# An antibody against a helical face of chorismate mutase

Consider a glutamate set among the greasy side chains of a helix, with an antibody loop gathered around it. It belongs to our target, chorismate mutase from Vibrio, and the binder is an antibody Fv. Every structure and binding effect here is predicted by computation, and none is measured.

The target sequence is: MARQTHHLDNVIARLLRDRGLIKHEIESYLKREVYHLQPNEIAKVKKYAMHFGLDAQGKLIEEILEIRRESLIHKLTHSAIETKPLSVA

The starting antibody is: VH: QVQLVESGPEMRKPGESLKISCKTSGYLSSKYDIAWVRQLPGKGLQWMGIISLKDGETRYHPSVQGHVTMSTDSSLTTAYLQWSSLKASDTGIYYCARQGKLADNDHILSSWGQGTLVTVSS VL: DIQLTQSPDSLAVSLGERATINCKSSQSLFNSGNNKNYLAWYQHKSGQPPKLLFFWASFRGSGVSDRFSGSGSGTDFTLTIDNLQAEDVALYYCQHSYGSISNFGQGTKLEIK

A model of the two together, with the target as the first chain:
Amino acid sequence: MARQTHHLDNVIARLLRDRGLIKHEIESYLKREVYHLQPNEIAKVKKYAMHFGLDAQGKLIEEILEIRRESLIHKLTHSAIETKPLSVA
Amino acid sequence: QVQLVESGPEMRKPGESLKISCKTSGYLSSKYDIAWVRQLPGKGLQWMGIISLKDGETRYHPSVQGHVTMSTDSSLTTAYLQWSSLKASDTGIYYCARQGKLADNDHILSSWGQGTLVTVSS
Amino acid sequence: DIQLTQSPDSLAVSLGERATINCKSSQSLFNSGNNKNYLAWYQHKSGQPPKLLFFWASFRGSGVSDRFSGSGSGTDFTLTIDNLQAEDVALYYCQHSYGSISNFGQGTKLEIK
């Protein structure tokens, strides 16, 4: 099955490998920190879908994910290395 | 994935004013920094400066400081580049690009507009 | 002010061969705080906007072929294109992203021999 992986997911994965994380930990991190929307984000996406249609929903989700990816990359480049600090929930 | 759409080609005479635009297609406009990069005839790429769509804060390359003005609209979805008095030497292609926020002082230009041709001649 | 000098200014390489483009910075682009080199590479084909190839010297941009690689550290950086294809004909630029402003190198023209 062809999956489209965002190139910044690969950057995050590389930074996490440099911190000593293994494949399953990296996948869990991406699922939790990039792809899991917060309740207020879910509410915003639903509001957009109701007003602007389902095409706008997908575009808004992609923007949210891209901003999160950039924020996480910034954090990983400027934070001290921790073995498990990436789970705050 | 955010698309940048620039305004169309412009023809002007020296001394005239001009304002060109770069509109983001995004719904989260306050998250974007927009750089302007130009290519003059026979020259390479030149980074001109950056504007934050969040607050309109600008930073100019010294080579263009005082000659151009960068601004944004009240909806914070469009970046502008403008001249109060064009010179023939301003003829060139002007690109806008989204500058990433991957690190402090990071000028990585990940998404680019299609370019605006500006022709200044008598 | 950080200046970038590319070499060569123009390069002709046969199809299927390796092209090598160098970029030299007047000051180190290495940030010891995060161990990153603030150097990017762009491809600029006629009639198209520039395309990001690499950032932080070796981190691959979106949709960039595995035939391309970026390397180097400090003041000396290299863009390598293996198995050269006709679609690789372009101008190539390095860019520093270190400090409050940015500069591009002067560009390198890559042609098929």

Numbering runs sequentially along each chain, rather than by an antibody convention. Our glutamate is the target's Glu63, held by heavy-chain CDR-H1. CDR-H3 reaches along the target from Glu70 to His78, while light-chain CDR-L2 meets its His7, Val11 and Arg14. Each trial is compared with the parent sequence, the best design up to that point.

## CDR-L2 and the target's Arg14

Trial 1 makes light-chain S58D, and the antibody is predicted to bind better. Ser58 offers the target's Arg14 a hydrogen bond, whereas aspartate forms a salt bridge along with a backbone hydrogen bond. Pairing the arginine with an opposite charge probably explains the gain. Asp58 enters the parent sequence.

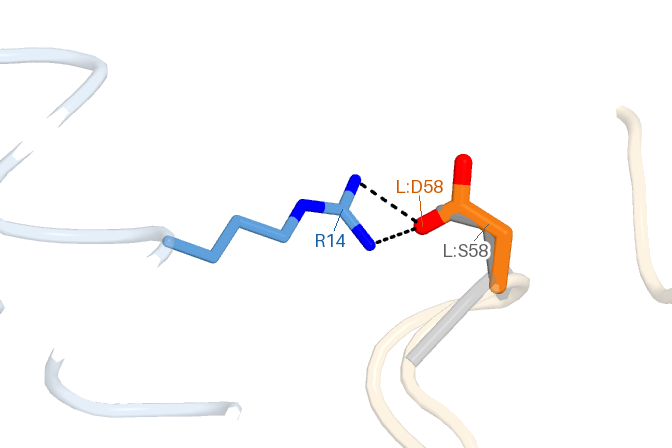
Light-chain S58D beside the target's Arg14, with the old side chain gray, the new one orange and the target blue. The close-ups each come from a single predicted structure, whose polar contacts are dashed; the discussion ignores those that don't recur across predictions.

## The heavy-chain loops and their light-chain neighbors

Trial 2 combines heavy-chain Y27F, L28I and Y32M, and predicted binding is reduced. Phe27 and Ile28 keep most of the old hydrophobic contacts, but methionine cannot replace Tyr32's hydrogen bond to the target's Glu63. That may be the cost, although heavy-chain Lys31 and Asp104 also lose contacts. The parent sequence stays.

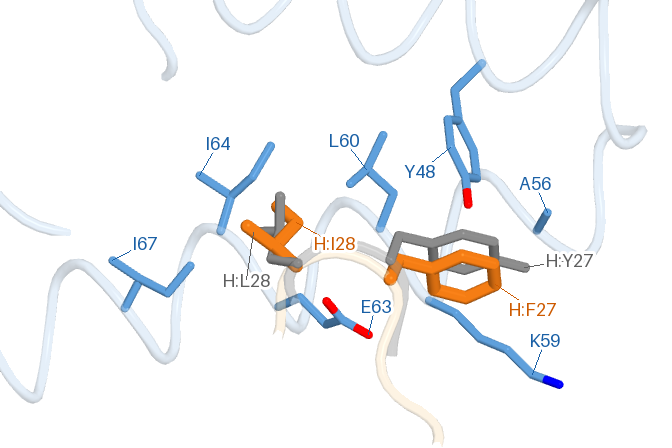
Heavy-chain Y27F and L28I near the target's Tyr48, Leu60, Glu63 and Ile67.

In trial 3, heavy-chain Y32F and D104I with light-chain F55H are strongly disfavored by the calculation. No reliable complex emerges. The mutations remove side chains that hydrogen-bond to the target's Glu63 and His74, and put a more polar ring at the contact with its Val11. Any of these could matter.

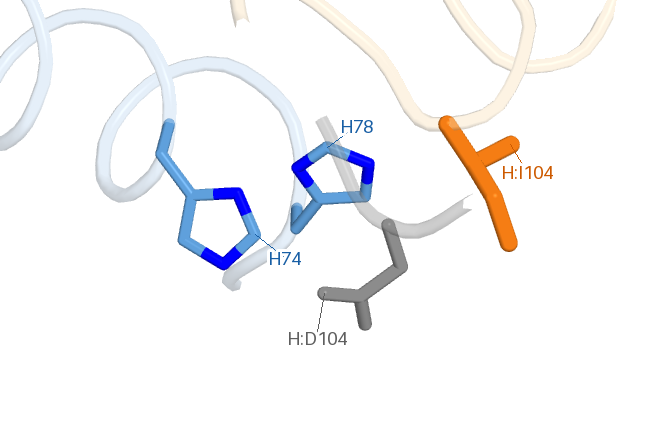
Heavy-chain D104I with the target's His74 and His78.

With heavy-chain K31Y, G100A and K101Q, trial 4 is more likely to bind, by the model. Tyr31 rests against the target's Ile67, as lysine did, and Ala100, like glycine, only grazes its Glu70. Gln101 turns a passing contact with that glutamate into a backbone hydrogen bond, while heavy-chain Tyr32 loses some packing. The new bond may help, but the credit is shared, and all three are carried forward.

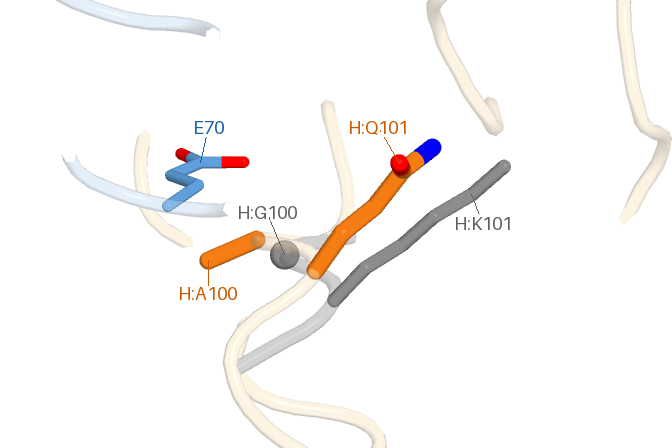
Heavy-chain K101Q and G100A beside the target's Glu70.

Trial 5 brings heavy-chain Y27P together with light-chain D58S and G61A, and predicted binding is sharply reduced. Proline still touches the target's Tyr48 and Leu60 but gives up Phe52 and Ala56. Having no amide hydrogen, it also loses the backbone bond to Glu63. Ser58 undoes the salt bridge already shown to help, and Ala61 remains peripheral.

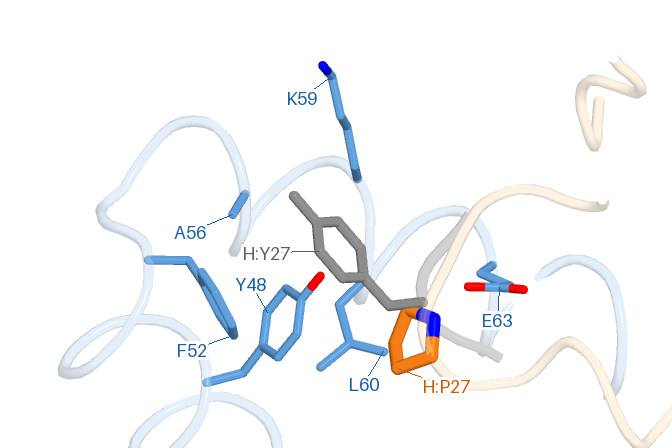
Heavy-chain Y27P among the target's Tyr48, Phe52, Ala56, Leu60 and Glu63.

Heavy-chain Y27W with light-chain F55L and F59L, trial 6, is predicted to bind much worse. The model cannot place this antibody with confidence. Tryptophan may crowd the patch around the target's Leu60, or the leucines may cover its Val11 less well than the rings did.

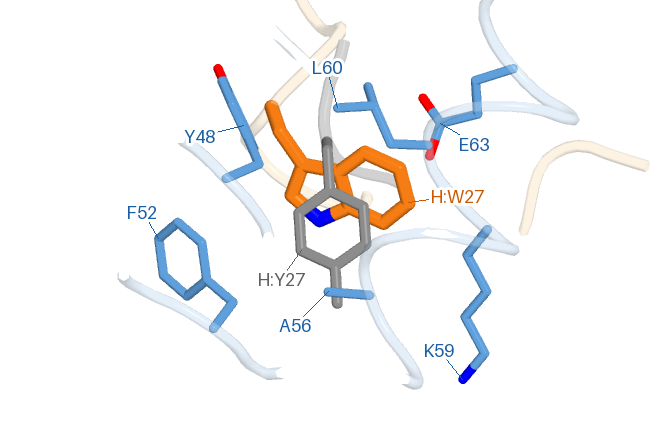
Heavy-chain Y27W, laid onto the parent's pose, near the target's Tyr48, Phe52 and Leu60.

For trial 7 we have heavy-chain Y27I and D104P plus light-chain F59V, and the calculation strongly disfavors them. The antibody shifts. Ile27 loses the backbone bond to the target's Glu63, as does its neighbor Leu28. Pro104 touches the target's His78 without aspartate's hydrogen bonds, and Val59 hardly reaches its Val11. New contacts from heavy-chain Ser25 and light-chain Phe55 apparently cannot compensate.

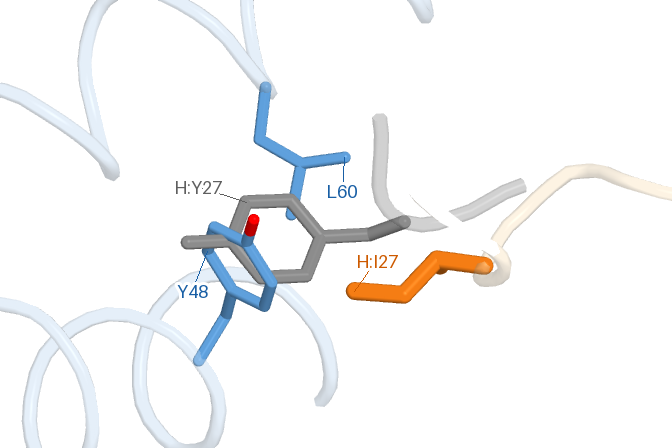
Heavy-chain Y27I with the target's Tyr48 and Leu60, the parent laid onto the new pose.

Trial 8 introduces heavy-chain G26H, L28F and R98Y, and is far less likely to bind, by the model. With no dependable pose, we can only reason from the parent sequence. Tyrosine cannot reproduce Arg98's salt bridge to the target's Glu70, and the other mutations add bulk near its Glu63.

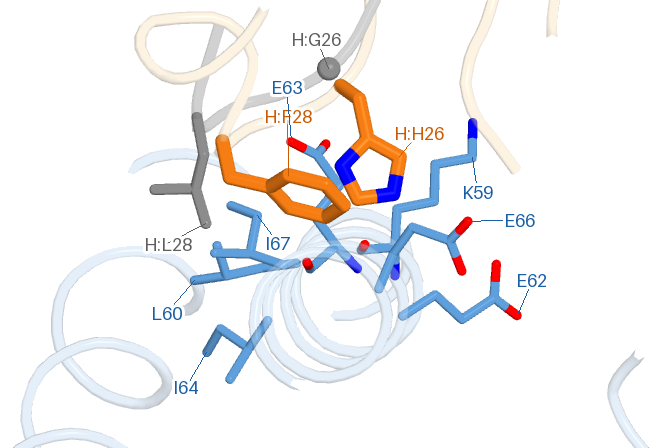
Heavy-chain L28F and G26H, laid onto the parent's pose, near the target's Leu60, Glu63 and Ile64.

Trial 9 joins heavy-chain L28Y to light-chain R60Q and S62D. Predicted binding is greatly reduced, and the placement is uncertain. A hydroxyl may sit poorly where Leu28 meets the target's Leu60, Ile64 and Ile67, though both light-chain mutations also alter the charge near its His7.

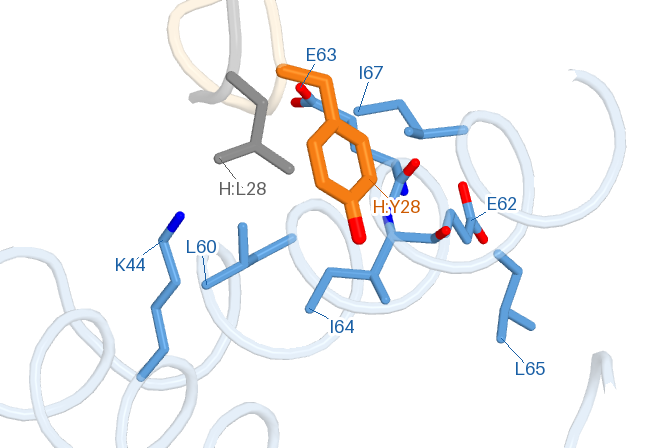
Heavy-chain L28Y, laid onto the parent's pose, near the target's Leu60, Ile64 and Ile67.

Heavy-chain L28Q and L102F, with light-chain D58E, leave trial 10 predicted to bind far worse. Again there is no trustworthy complex. Glutamine puts a polar group at a hydrophobic contact, phenylalanine enlarges the residue against the target's Ile73, and glutamate lengthens the partner of its Arg14. We cannot separate these effects.

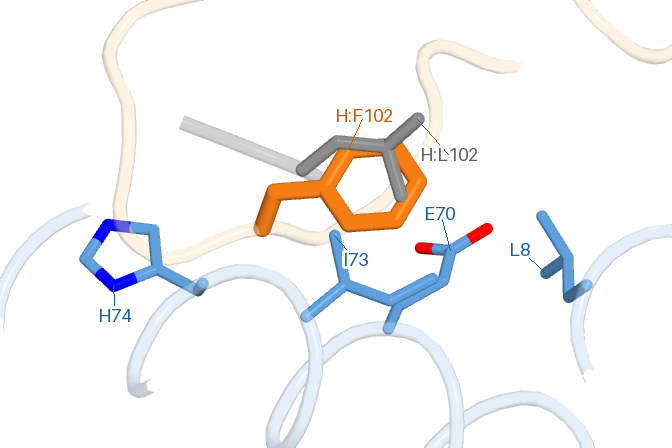
Heavy-chain L102F, laid onto the parent's pose, by the target's Glu70, Ile73 and His74.

The calculation heavily disfavors trial 11, heavy-chain Y31F, R98E and L102M. It finds no convincing arrangement. The substitutions facing the target's Ile67 and Ile73 are chemically mild, but Glu98 puts a like charge opposite its Glu70. Repulsion in place of a salt bridge is a plausible cause.

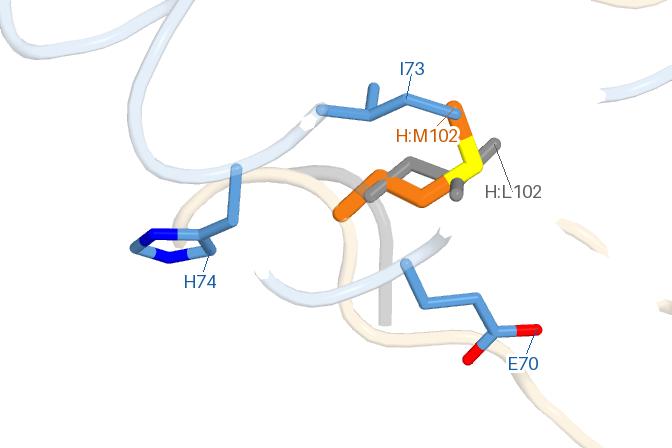
Heavy-chain L102M, laid onto the parent's pose, by the target's Glu70, Ile73 and His74.

In trial 12, heavy-chain L102V with light-chain F55I and G61N is much less likely to bind, by the model. The pose is unresolved. The smaller, branched side chains may fall short of the target's Ile73 and Val11, and asparagine may restrict the loop near its His7.

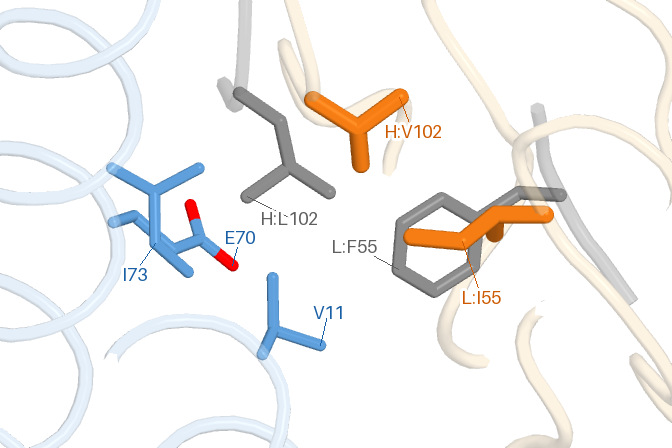
Heavy-chain L102V and light-chain F55I, laid onto the parent's pose, with the target's Val11, Glu70 and Ile73.

Trial 13 tests heavy-chain D104L with light-chain F55W and D58E, and predicted binding falls steeply. No credible pose is available to inspect. Leucine lacks the carboxylate that bonds to the target's His74 and His78, while the larger light-chain residues may fit poorly at its Val11 and Arg14.

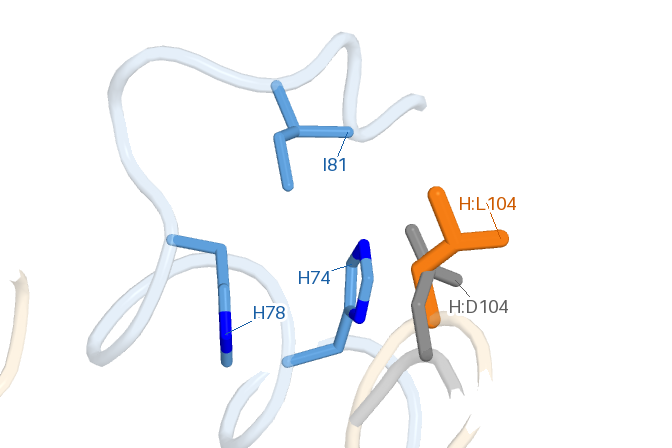
Heavy-chain D104L near the target's His74, His78 and Ile81.

With heavy-chain Y31R and L102M and light-chain R60T, trial 14 is predicted to bind much worse. The antibody lands differently. Arg31 trades the target's Ile67 for a salt bridge with Glu66, and Met102 leaves Glu70, Ile73 and Thr77 for Glu63 and Glu66. Thr60 moves from the target's His7 to Glu41 and Arg68. These contacts do not tell us what drives the move. The parent sequence is still that of trial 4.

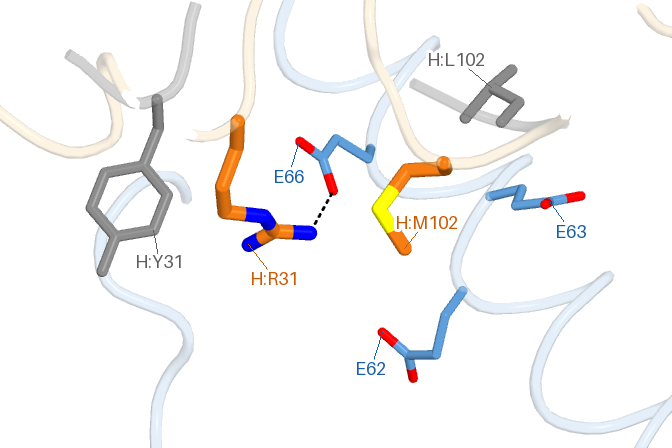
Heavy-chain L102M and Y31R with the target's Glu62, Glu63 and Glu66, the parent laid onto the new pose.

## CDR-H1 and CDR-L1 along the helix

Trial 15 combines heavy-chain L28F with light-chain K36L and S97T, and predicted binding is improved. Phe28 keeps leucine's contacts with the target's Leu60, Glu63, Ile64 and Ile67, so this ring alone is unlikely to explain trial 8. Where Lys36 brushed the target's Leu15, Leu36 settles against its Thr77, replacing light-chain Asn34 there. Thr97, like serine, makes no lasting contact, and heavy-chain Tyr27 lets go of the target's Ala56. Fuller hydrophobic packing may be responsible, but no mutation is isolated. All three are kept.

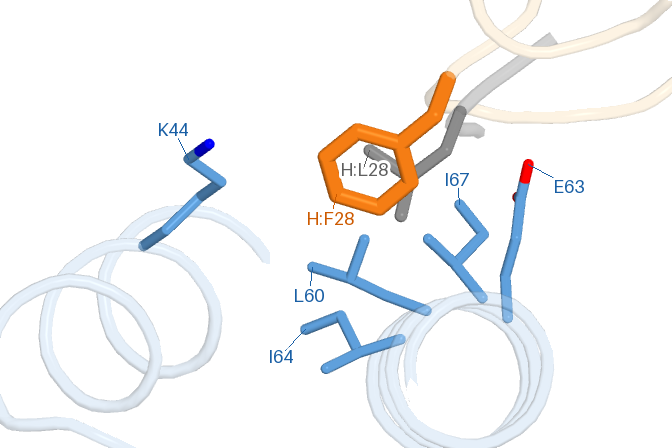
Heavy-chain L28F against the target's Leu60, Glu63, Ile64 and Ile67.

Trial 16 makes heavy-chain Y31K alone, and predicted binding is essentially unchanged. Tyr31 lies against the target's Ile67 and now hydrogen-bonds to its Glu70, while lysine only skims Ile67. Those contacts apparently add little here, hinting that the other mutations mattered more in trial 4. The parent sequence keeps its tyrosine.

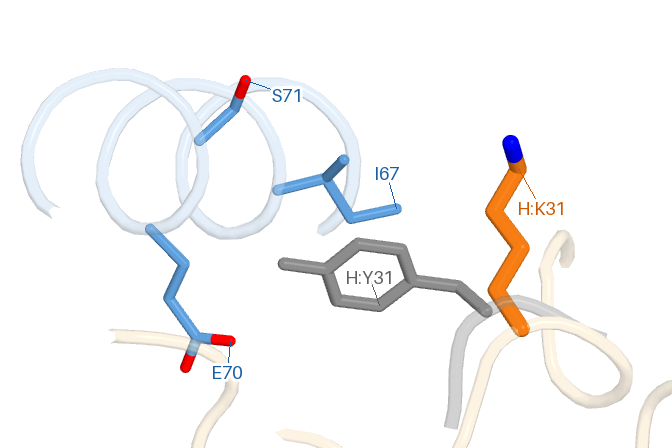
Heavy-chain Y31K near the target's Ile67, Glu70 and Ser71.

## The whole interface

The best design comes from trial 15 and is predicted to bind far better than the start, with a confidently modelled interface. It carries heavy-chain L28F, K31Y, G100A and K101Q, and light-chain K36L, S58D and S97T.

Its sequence is: VH: QVQLVESGPEMRKPGESLKISCKTSGYFSSYYDIAWVRQLPGKGLQWMGIISLKDGETRYHPSVQGHVTMSTDSSLTTAYLQWSSLKASDTGIYYCARQAQLADNDHILSSWGQGTLVTVSS VL: DIQLTQSPDSLAVSLGERATINCKSSQSLFNSGNNLNYLAWYQHKSGQPPKLLFFWADFRGSGVSDRFSGSGSGTDFTLTIDNLQAEDVALYYCQHTYGSISNFGQGTKLEIK

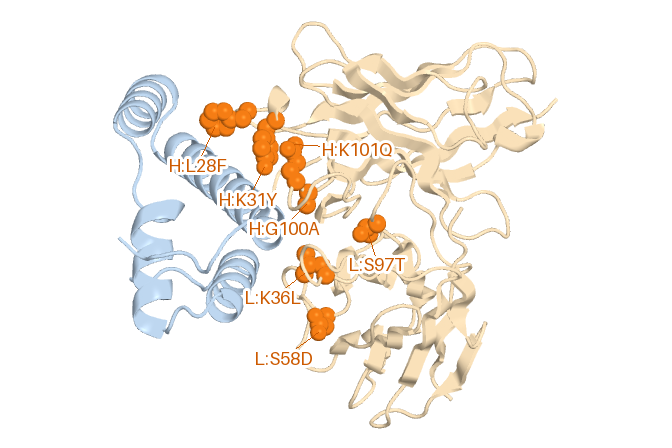
The final complex, target pale blue and antibody pale orange, with side chains that differ from the start as orange spheres.

What does this target want? The predictions favor an aspartate at light-chain 58 facing its Arg14, the only gain traced to a single mutation. They favor heavy-chain Arg98 opposite its Glu70 and Asp104 at its His74. Its Glu63 is served by heavy-chain Tyr32 and the backbone of residues 27 and 28.

Around these polar anchors, the predictions favor hydrophobic cover. On the heavy-chain side, that means Tyr27 against the target's Tyr48 and Leu60, phenylalanine or leucine at 28 against its Ile64 and Ile67, and Leu102 against its Ile73. On the light-chain side, Phe55 and Phe59 cover the target's Val11, and Trp56 and Leu36 meet its Thr77. Heavy-chain 31 accepts tyrosine or lysine.

The calculation disfavors designs that remove the polar anchors, put polar groups at heavy-chain 28, or replace heavy-chain Tyr27, Leu102 or the light-chain phenylalanines. Those mutations all come in combinations, so each individual warning remains an inference.